Antibody Recognition of a Bacterial DUF6894 Domain-Containing Protein

An arginine stands out on the surface of the target, a bacterial DUF6894 domain-containing protein. It projects from a strand beside a patch of valines and leucines, offering an antibody positive charge and hydrogen-bond donors next to nonpolar ground.

Target sequence: MPRFFFHIRDGATLIEDPDGSELPDLAAAREEAAQGARFLLAEKLKAGEVLDGQRFEITSAEGVVLALLLFKDLVKLR

Starting antibody Fv: VH: EVQLQQSGVELVRAGSSVKMSCKASGYNYTGLYTNWVKQRPGQGLEWIGYNSMKTGKATYNEKFKGKTTLTVDKSSNTAYMQLRSLTSEDSAVYFCARKELDEDKALPEYWGQGTTLTVSS VL: DIQMTQIPSSLSASLGDRVSISCRASQDVEYLLNWYQQKPDGTIKLLIYFADLLQSGVPSRFSGSGSGTDYSLTISNLEQEDIATYFCQQLYGTPWTFGGGTKLEIK

Here is the predicted structure of the unmutated complex.
Amino acid sequence: MPRFFFHIRDGATLIEDPDGSELPDLAAAREEAAQGARFLLAEKLKAGEVLDGQRFEITSAEGVVLALLLFKDLVKLR
Amino acid sequence: EVQLQQSGVELVRAGSSVKMSCKASGYNYTGLYTNWVKQRPGQGLEWIGYNSMKTGKATYNEKFKGKTTLTVDKSSNTAYMQLRSLTSEDSAVYFCARKELDEDKALPEYWGQGTTLTVSS
Amino acid sequence: DIQMTQIPSSLSASLGDRVSISCRASQDVEYLLNWYQQKPDGTIKLLIYFADLLQSGVPSRFSGSGSGTDYSLTISNLEQEDIATYFCQQLYGTPWTFGGGTKLEIK
């Protein structure tokens, strides 16, 4: 299975995923990232923090960013 | 600061092959991958493919698969592109562009100056 | 292949103006879109990556925005050095196709 790295970009700051996860495909990686982002958004909401500004850079072993997931895009208000 | 130096102007006969180079200099410690891009006179940009600087794995635009071979030499920090069976359609400027991961975790991209290829009949 | 359409193909503006260049993808590219500047001498540099992130060393008068299929590059307070051709590129799916370019002139 390919390995995907779930780096979090926050402005100029990158929080690296040093180990990555072996997942069957990019669709599975997107779903894992979405679940992680929802968890982190819930924690920020509990703390009264701004929900905007973070995104996952789902990255291959070659260093290519395969997908972006903006955390705020998961927030549904209607 | 990474600087990309591409090989000079190439004048070649139709039917032959050419191999051009893209060498990084300066204090580059982590190159991720090198892109290759074609620009015909008065035309836009066309993506050829990329080559991992770590593994040597190449990914090609299907249009150029069979026309091109992308390789790397990690010891000299140099990427190469070979074009074969040249025709006049291959006359263009060819750029390399390298994606890096710097100490500040930014993902800067540096471009070479271009190599002009002219294919004569 | 993902088709990238840039509008306009050419643009003439005055020093100090604010201009915007549009890039439309044939499908959702999910923010995986870069903007490049090609100077008249042929040199190319990255301006904006991943739709809205400014490359180091690029003046803040350049900005990017958009989502889905529609993206824009905005240049505020035009300067003489901004005479160039501007290209978008999608990185959502190989081949990583470019837009047709927008030639900017300053009158």

Numbering runs sequentially along each chain and follows no antibody convention. Every effect on binding described here, like every structure, is predicted by computation rather than measured.

In the starting model, that arginine, target Arg55, meets light-chain Phe50 and Asp52, while heavy-chain Tyr33, Tyr50 and Ser52 lie against the target loop spanning Glu62 to Val64. Each variant is made from, and compared with, the parent sequence, meaning the best design so far.

1. Heavy-chain Lys105→Val in CDR-H3 and light-chain Phe50→Val in CDR-L2 are together predicted to diminish binding greatly. In the parent, the lysine rests on target Leu14 and forms a salt bridge with Glu16, while the phenylalanine covers target Val65 and Leu68. Valine offers neither the charge nor the reach, but the variant cannot be placed reliably, and the two effects cannot be separated.

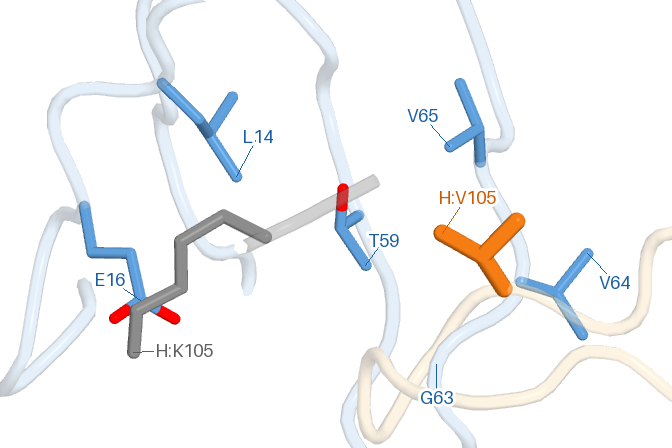
Heavy-chain Lys105→Val, overlaid on the parent pose near target Leu14, Glu16 and Val65, with the old side chain gray, the new one orange and target residues blue. Dashes in these pictures mark polar contacts in a single prediction; the text goes by what most predictions agree on, which may be fewer bonds.

2. With light-chain Leu32→Tyr in CDR-L1, predicted binding is far weaker. The leucine sits against target Leu68, whereas the tyrosine variant finds no dependable orientation. The site probably lacks room for a large, rigid ring.

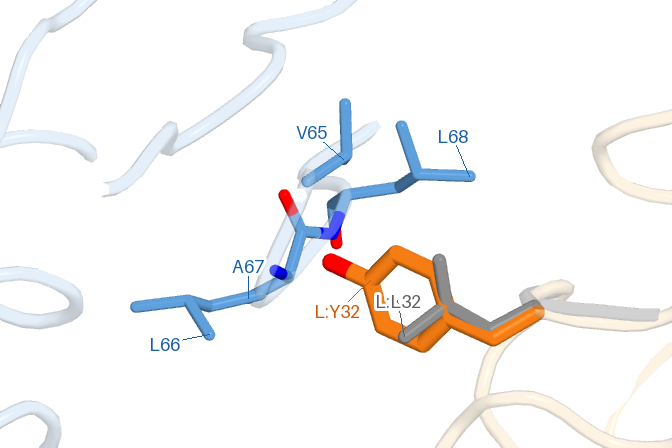
Light-chain Leu32→Tyr, overlaid on the parent pose beside target Val65 to Leu68.

3. Heavy-chain Tyr33→Asn in CDR-H1 is predicted to be harmless, though no improvement. Packing against target Gly63 and Val64 gives way to a hydrogen bond with the Glu62 backbone. Elsewhere, light-chain Tyr49 engages target Arg9 and light-chain Phe50 reaches target Glu57. Gains and losses apparently balance, and the parent sequence stays.

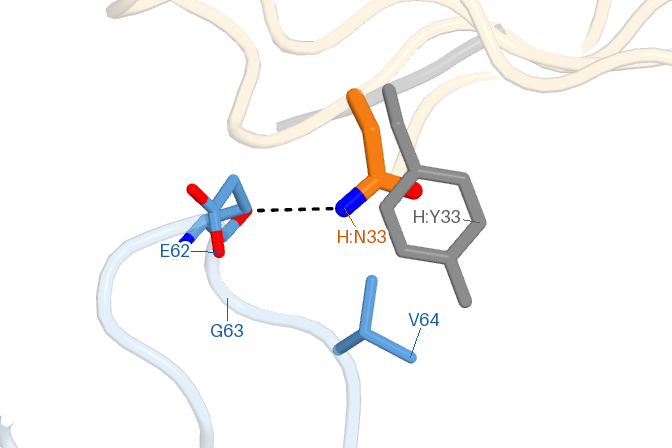
Heavy-chain Tyr33→Asn beside target Glu62, Gly63 and Val64.

4. The light-chain Phe50→Ile variant is predicted to bind worse. Isoleucine still touches target Val65 and Leu68, but its backbone no longer hydrogen-bonds to Arg55. Light-chain Tyr31 also loses its hydrogen bond to target Asp73, although it and light-chain Leu32 gain nonpolar contacts. Exchanging a flat ring for a branched chain may shift these loops out of polar register.

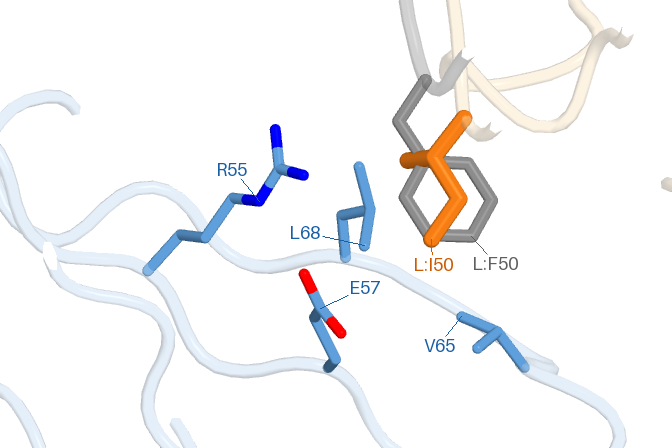
Light-chain Phe50→Ile among target Arg55, Glu57, Val65 and Leu68.

5. Heavy-chain Ala106→Asp in CDR-H3 leaves predicted binding essentially unchanged. Alanine only grazes target Arg9, whereas aspartate forms a salt bridge with it. The cost of stripping water from both charges may cancel the attraction, and the replacement is not kept.

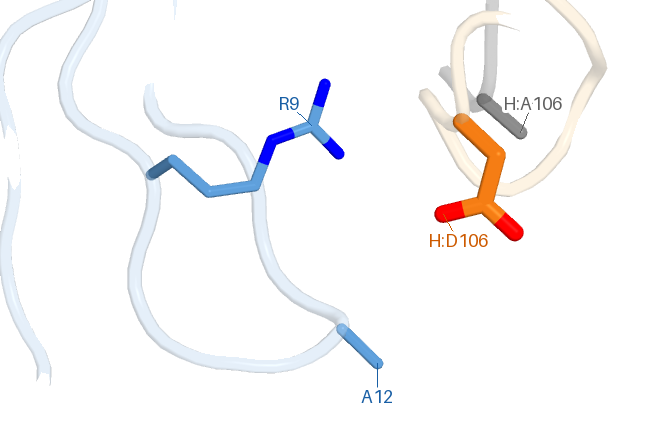
Heavy-chain Ala106→Asp near target Arg9 and Ala12.

6. Light-chain Asp52→Thr in CDR-L2 is predicted to be harmful. The aspartate pairs with target Arg55, while neutral threonine makes no lasting contact with the target. This particular salt bridge therefore seems to contribute.

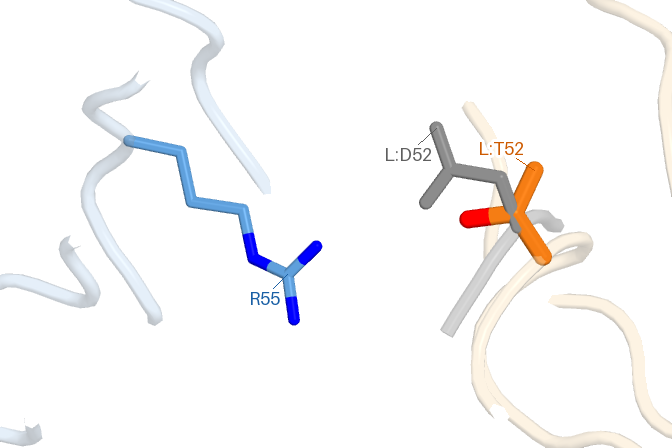
Light-chain Asp52→Thr beside target Arg55.

7. Combining light-chain Tyr31→Val in CDR-L1 with light-chain Trp96→Leu in CDR-L3 makes predicted binding much weaker. The tyrosine lies on target Leu70 and hydrogen-bonds to Asp73, and the tryptophan meets target Val64. No trustworthy complex emerges with the smaller side chains, and the loss of either aromatic could be responsible.

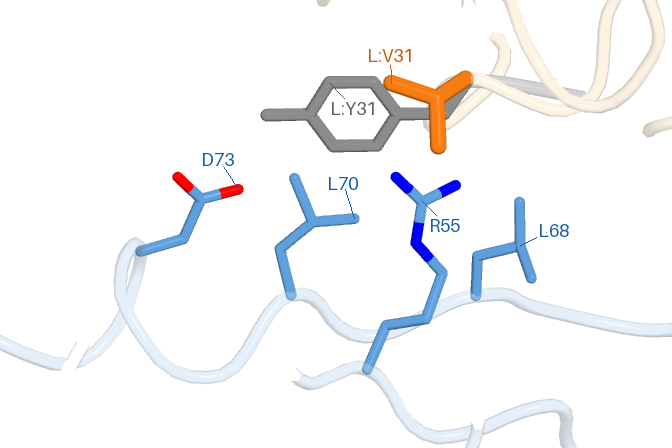
Light-chain Tyr31→Val, overlaid on the parent pose near target Leu68, Leu70 and Asp73.

8. Light-chain Leu32→Ala is predicted to diminish binding. Contact with target Leu68 disappears, and the antibody settles in a different orientation. Since tyrosine also fares poorly here, the position appears to need a nonpolar side chain of intermediate size.

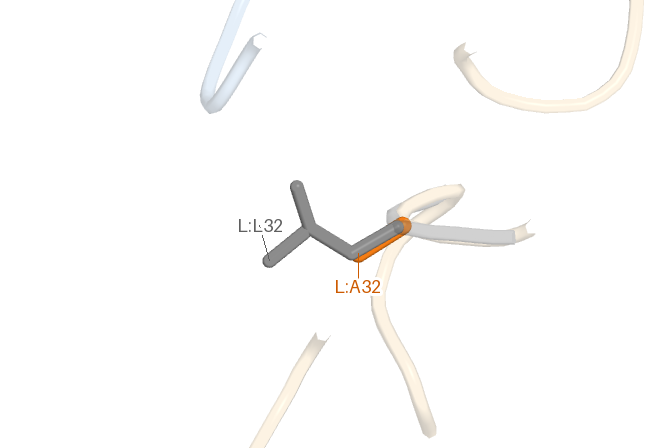
Light-chain Leu32→Ala, with the parent overlaid on the new pose and no target residue close enough to draw.

9. A variant carrying light-chain Tyr31→Arg and, in CDR-L2, light-chain Leu53→Glu is predicted to bind far worse. The new charges look complementary, since the tyrosine bonds to target Asp73 and the leucine brushes target Arg55. Yet the modelled arrangement is too uncertain to support either pairing. Losing the ring over target Leu70 may matter, as may placing glutamate beside light-chain Asp52.

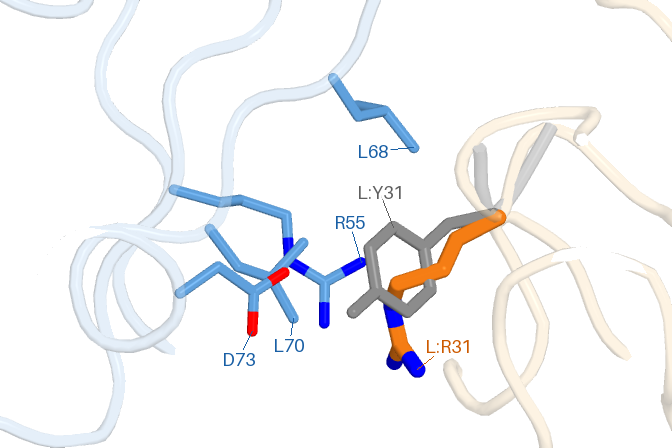
Light-chain Tyr31→Arg, overlaid on the parent pose near target Arg55, Leu70 and Asp73.

10. Heavy-chain Asp104→Gly in CDR-H3 is predicted to boost binding. Neither residue does much directly: aspartate skims target Ala12, and glycine skims Thr13 and Leu14. However, light-chain framework residue Tyr49 now packs against and hydrogen-bonds to target Arg9, and light-chain Phe50 adds target Glu57, while heavy-chain Lys105 releases target Leu14 and Glu16. Glycine's flexibility may let the interface reseat. This variant becomes the parent sequence.

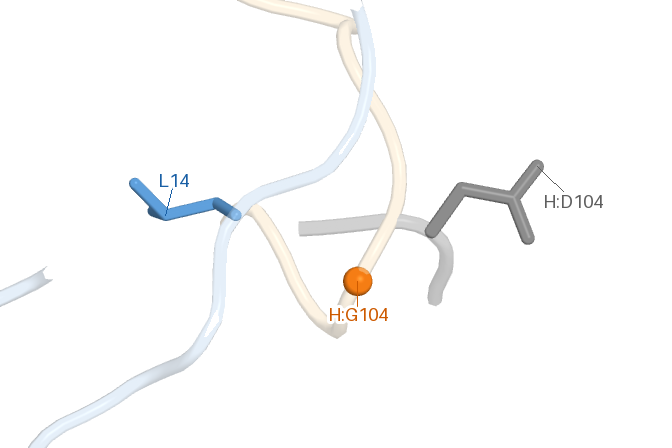
Heavy-chain Asp104→Gly near target Leu14, with the parent overlaid on the new pose.

11. With heavy-chain Tyr33→Val and heavy-chain Ala106→Gln, predicted binding is stronger. Tyrosine's packing on target Gly63 and Val64 dwindles to glancing contact with Glu62 and Val64. Alanine's main-chain hydrogen bond to the target Ala12 backbone gives way to a light touch of glutamine on Leu14. These contacts do not explain the gain, and neither replacement can be credited alone. Both pass into the parent sequence.

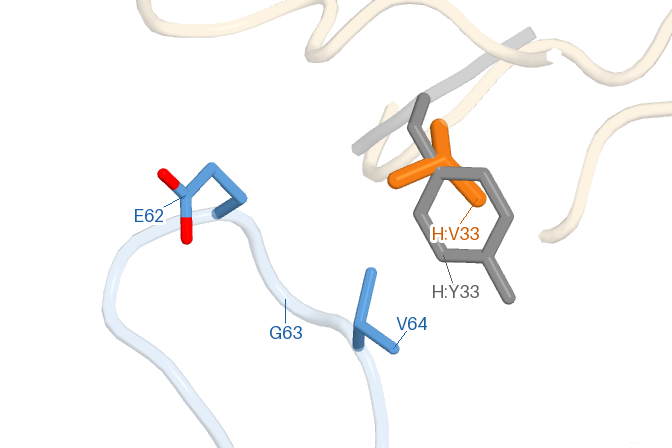
Heavy-chain Tyr33→Val beside target Glu62, Gly63 and Val64.

12. Heavy-chain Lys57→Tyr in CDR-H2, paired with light-chain Phe50→Ala, is predicted to be very harmful. Alanine keeps the backbone hydrogen bond to target Arg55 but forfeits the ring's packing on Glu57, Val65 and Leu68. Tyrosine loses the lysine's marginal contact with target Glu62, against which heavy-chain Val33 now rests. The missing phenylalanine is the likelier cause, though it is not tested alone here.

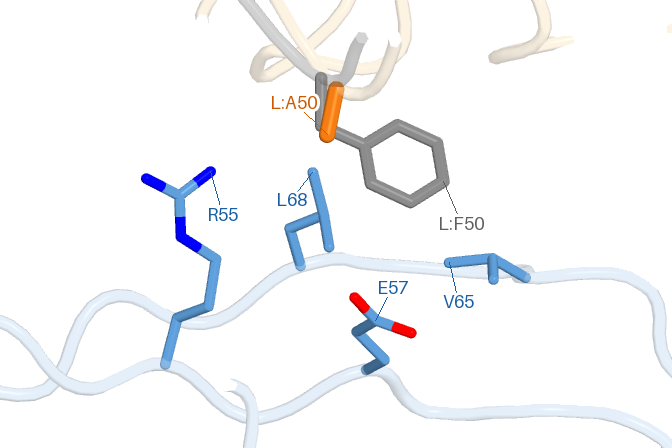
Light-chain Phe50→Ala among target Arg55, Glu57, Val65 and Leu68.

13. The reversion heavy-chain Val33→Tyr, together with light-chain Tyr31→Gly, is predicted to diminish binding. The restored tyrosine again covers target Gly63 and Val64. Glycine, however, gives up target Leu70 and Asp73 and scarcely reaches Leu68. That loss plausibly dominates, although the reversion may also contribute.

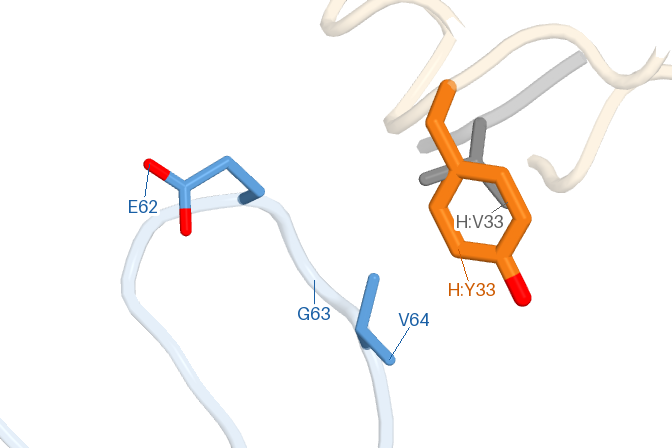
Heavy-chain Val33→Tyr beside target Glu62, Gly63 and Val64.

14. Heavy-chain Ala58→Thr in CDR-H2 is predicted to be helpful. Neither side chain holds a contact with the target, but heavy-chain Leu32 and Val33 now close onto target Gly63, and heavy-chain Ser52 hydrogen-bonds to the target Glu62 backbone. Threonine favors extended backbone conformations and may act by steadying the loop. It is carried into the parent sequence.

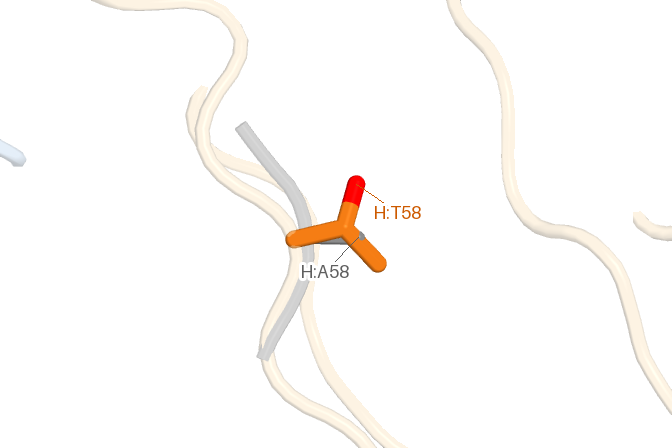
Heavy-chain Ala58→Thr, with no target residue close enough to draw.

15. After heavy-chain Lys57→Leu, predicted binding is weaker. Leucine lies against target Glu62 as lysine does, but that glutamate loses its backbone hydrogen bond with heavy-chain Ser52 and its contact with heavy-chain Thr55. A flexible, positive side chain probably suits this acidic loop better.

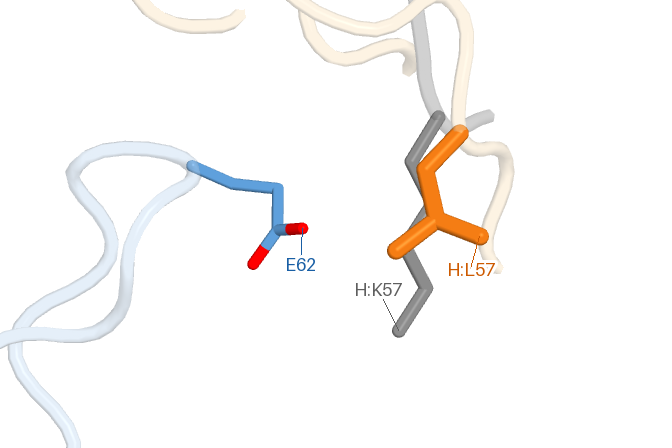
Heavy-chain Lys57→Leu beside target Glu62.

16. Heavy-chain Thr55→Tyr in CDR-H2 and light-chain Leu53→His are jointly predicted to diminish binding sharply. In the parent, the threonine fits against target Ala61 and Glu62, and the leucine against target Arg9 and Arg55. The variant has no reliable placement, so crowding by tyrosine and a poor fit of histidine between the arginines both remain conjectures.

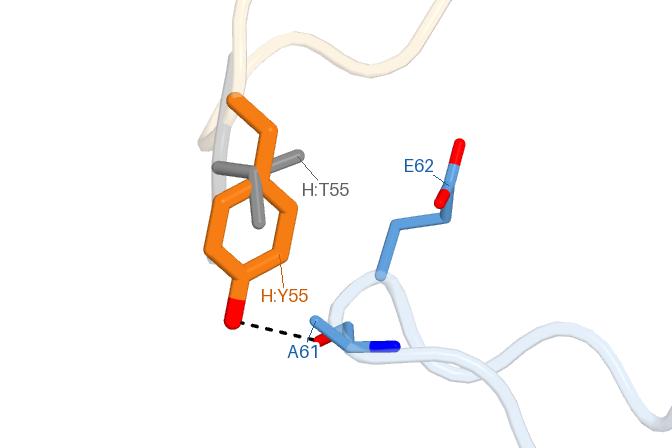
Heavy-chain Thr55→Tyr, overlaid on the parent pose beside target Ala61 and Glu62.

17. With heavy-chain Glu100→Phe in CDR-H3, the antibody is predicted to bind worse. Neither residue engages the target consistently. Nevertheless, heavy-chain Val33 slips from target Gly63 to Glu62 and heavy-chain Ser52 loses its hydrogen bond, suggesting an indirect disturbance of the neighboring loops.

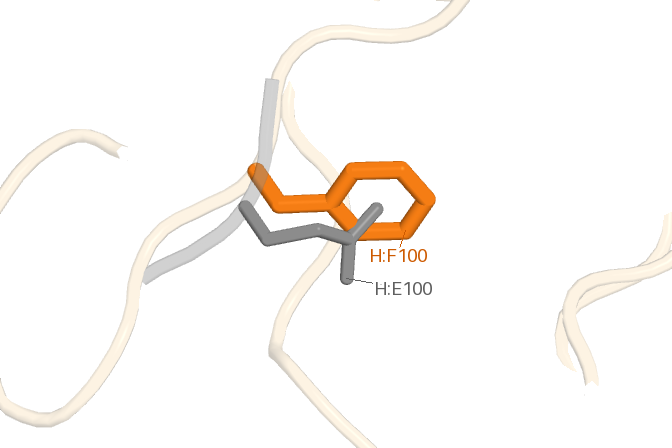
Heavy-chain Glu100→Phe, with no target residue close enough to draw.

The best design overall is variant 14, which carries heavy-chain Tyr33→Val, Ala58→Thr, Asp104→Gly and Ala106→Gln with an unchanged light chain. It is predicted to bind far better than the starting antibody, and its interface is modelled with confidence.

Final sequence: VH: EVQLQQSGVELVRAGSSVKMSCKASGYNYTGLVTNWVKQRPGQGLEWIGYNSMKTGKTTYNEKFKGKTTLTVDKSSNTAYMQLRSLTSEDSAVYFCARKELDEGKQLPEYWGQGTTLTVSS VL: DIQMTQIPSSLSASLGDRVSISCRASQDVEYLLNWYQQKPDGTIKLLIYFADLLQSGVPSRFSGSGSGTDYSLTISNLEQEDIATYFCQQLYGTPWTFGGGTKLEIK

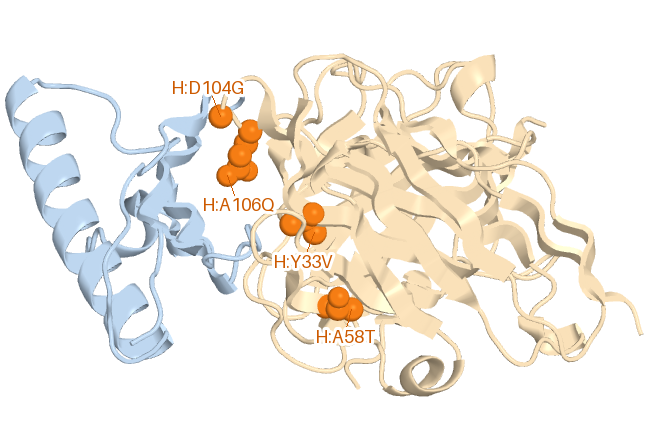
The final complex, with the target pale blue, the antibody pale orange and side chains that differ from the start as orange spheres.

The predictions favor a light chain that covers the target's nonpolar patch and satisfies its charged border. The clearest preferences are an aromatic ring at light-chain position 50 over target Glu57, Val65 and Leu68, a medium nonpolar residue at light-chain 32 against target Leu68, and a carboxylate at light-chain 52 for target Arg55. Light-chain Tyr31, Leu53 and Trp96 also appear worth keeping, on the evidence of paired replacements only. Light-chain Glu30 and Tyr49 meet target Arg30 and Arg9, respectively, but are untested.

In the heavy chain, the predictions favor a close fit around target Glu62 and Gly63, with small polar Ser52 and Thr55, positive Lys57 and a supporting Thr58. They also favor glycine at heavy-chain 104, and heavy-chain Val33 and Gln106 as a pair. They argue against shrinking the light-chain aromatics, resizing light-chain Leu32, removing the charge of light-chain Asp52, or placing hydrophobic residues at heavy-chain 57 and 100.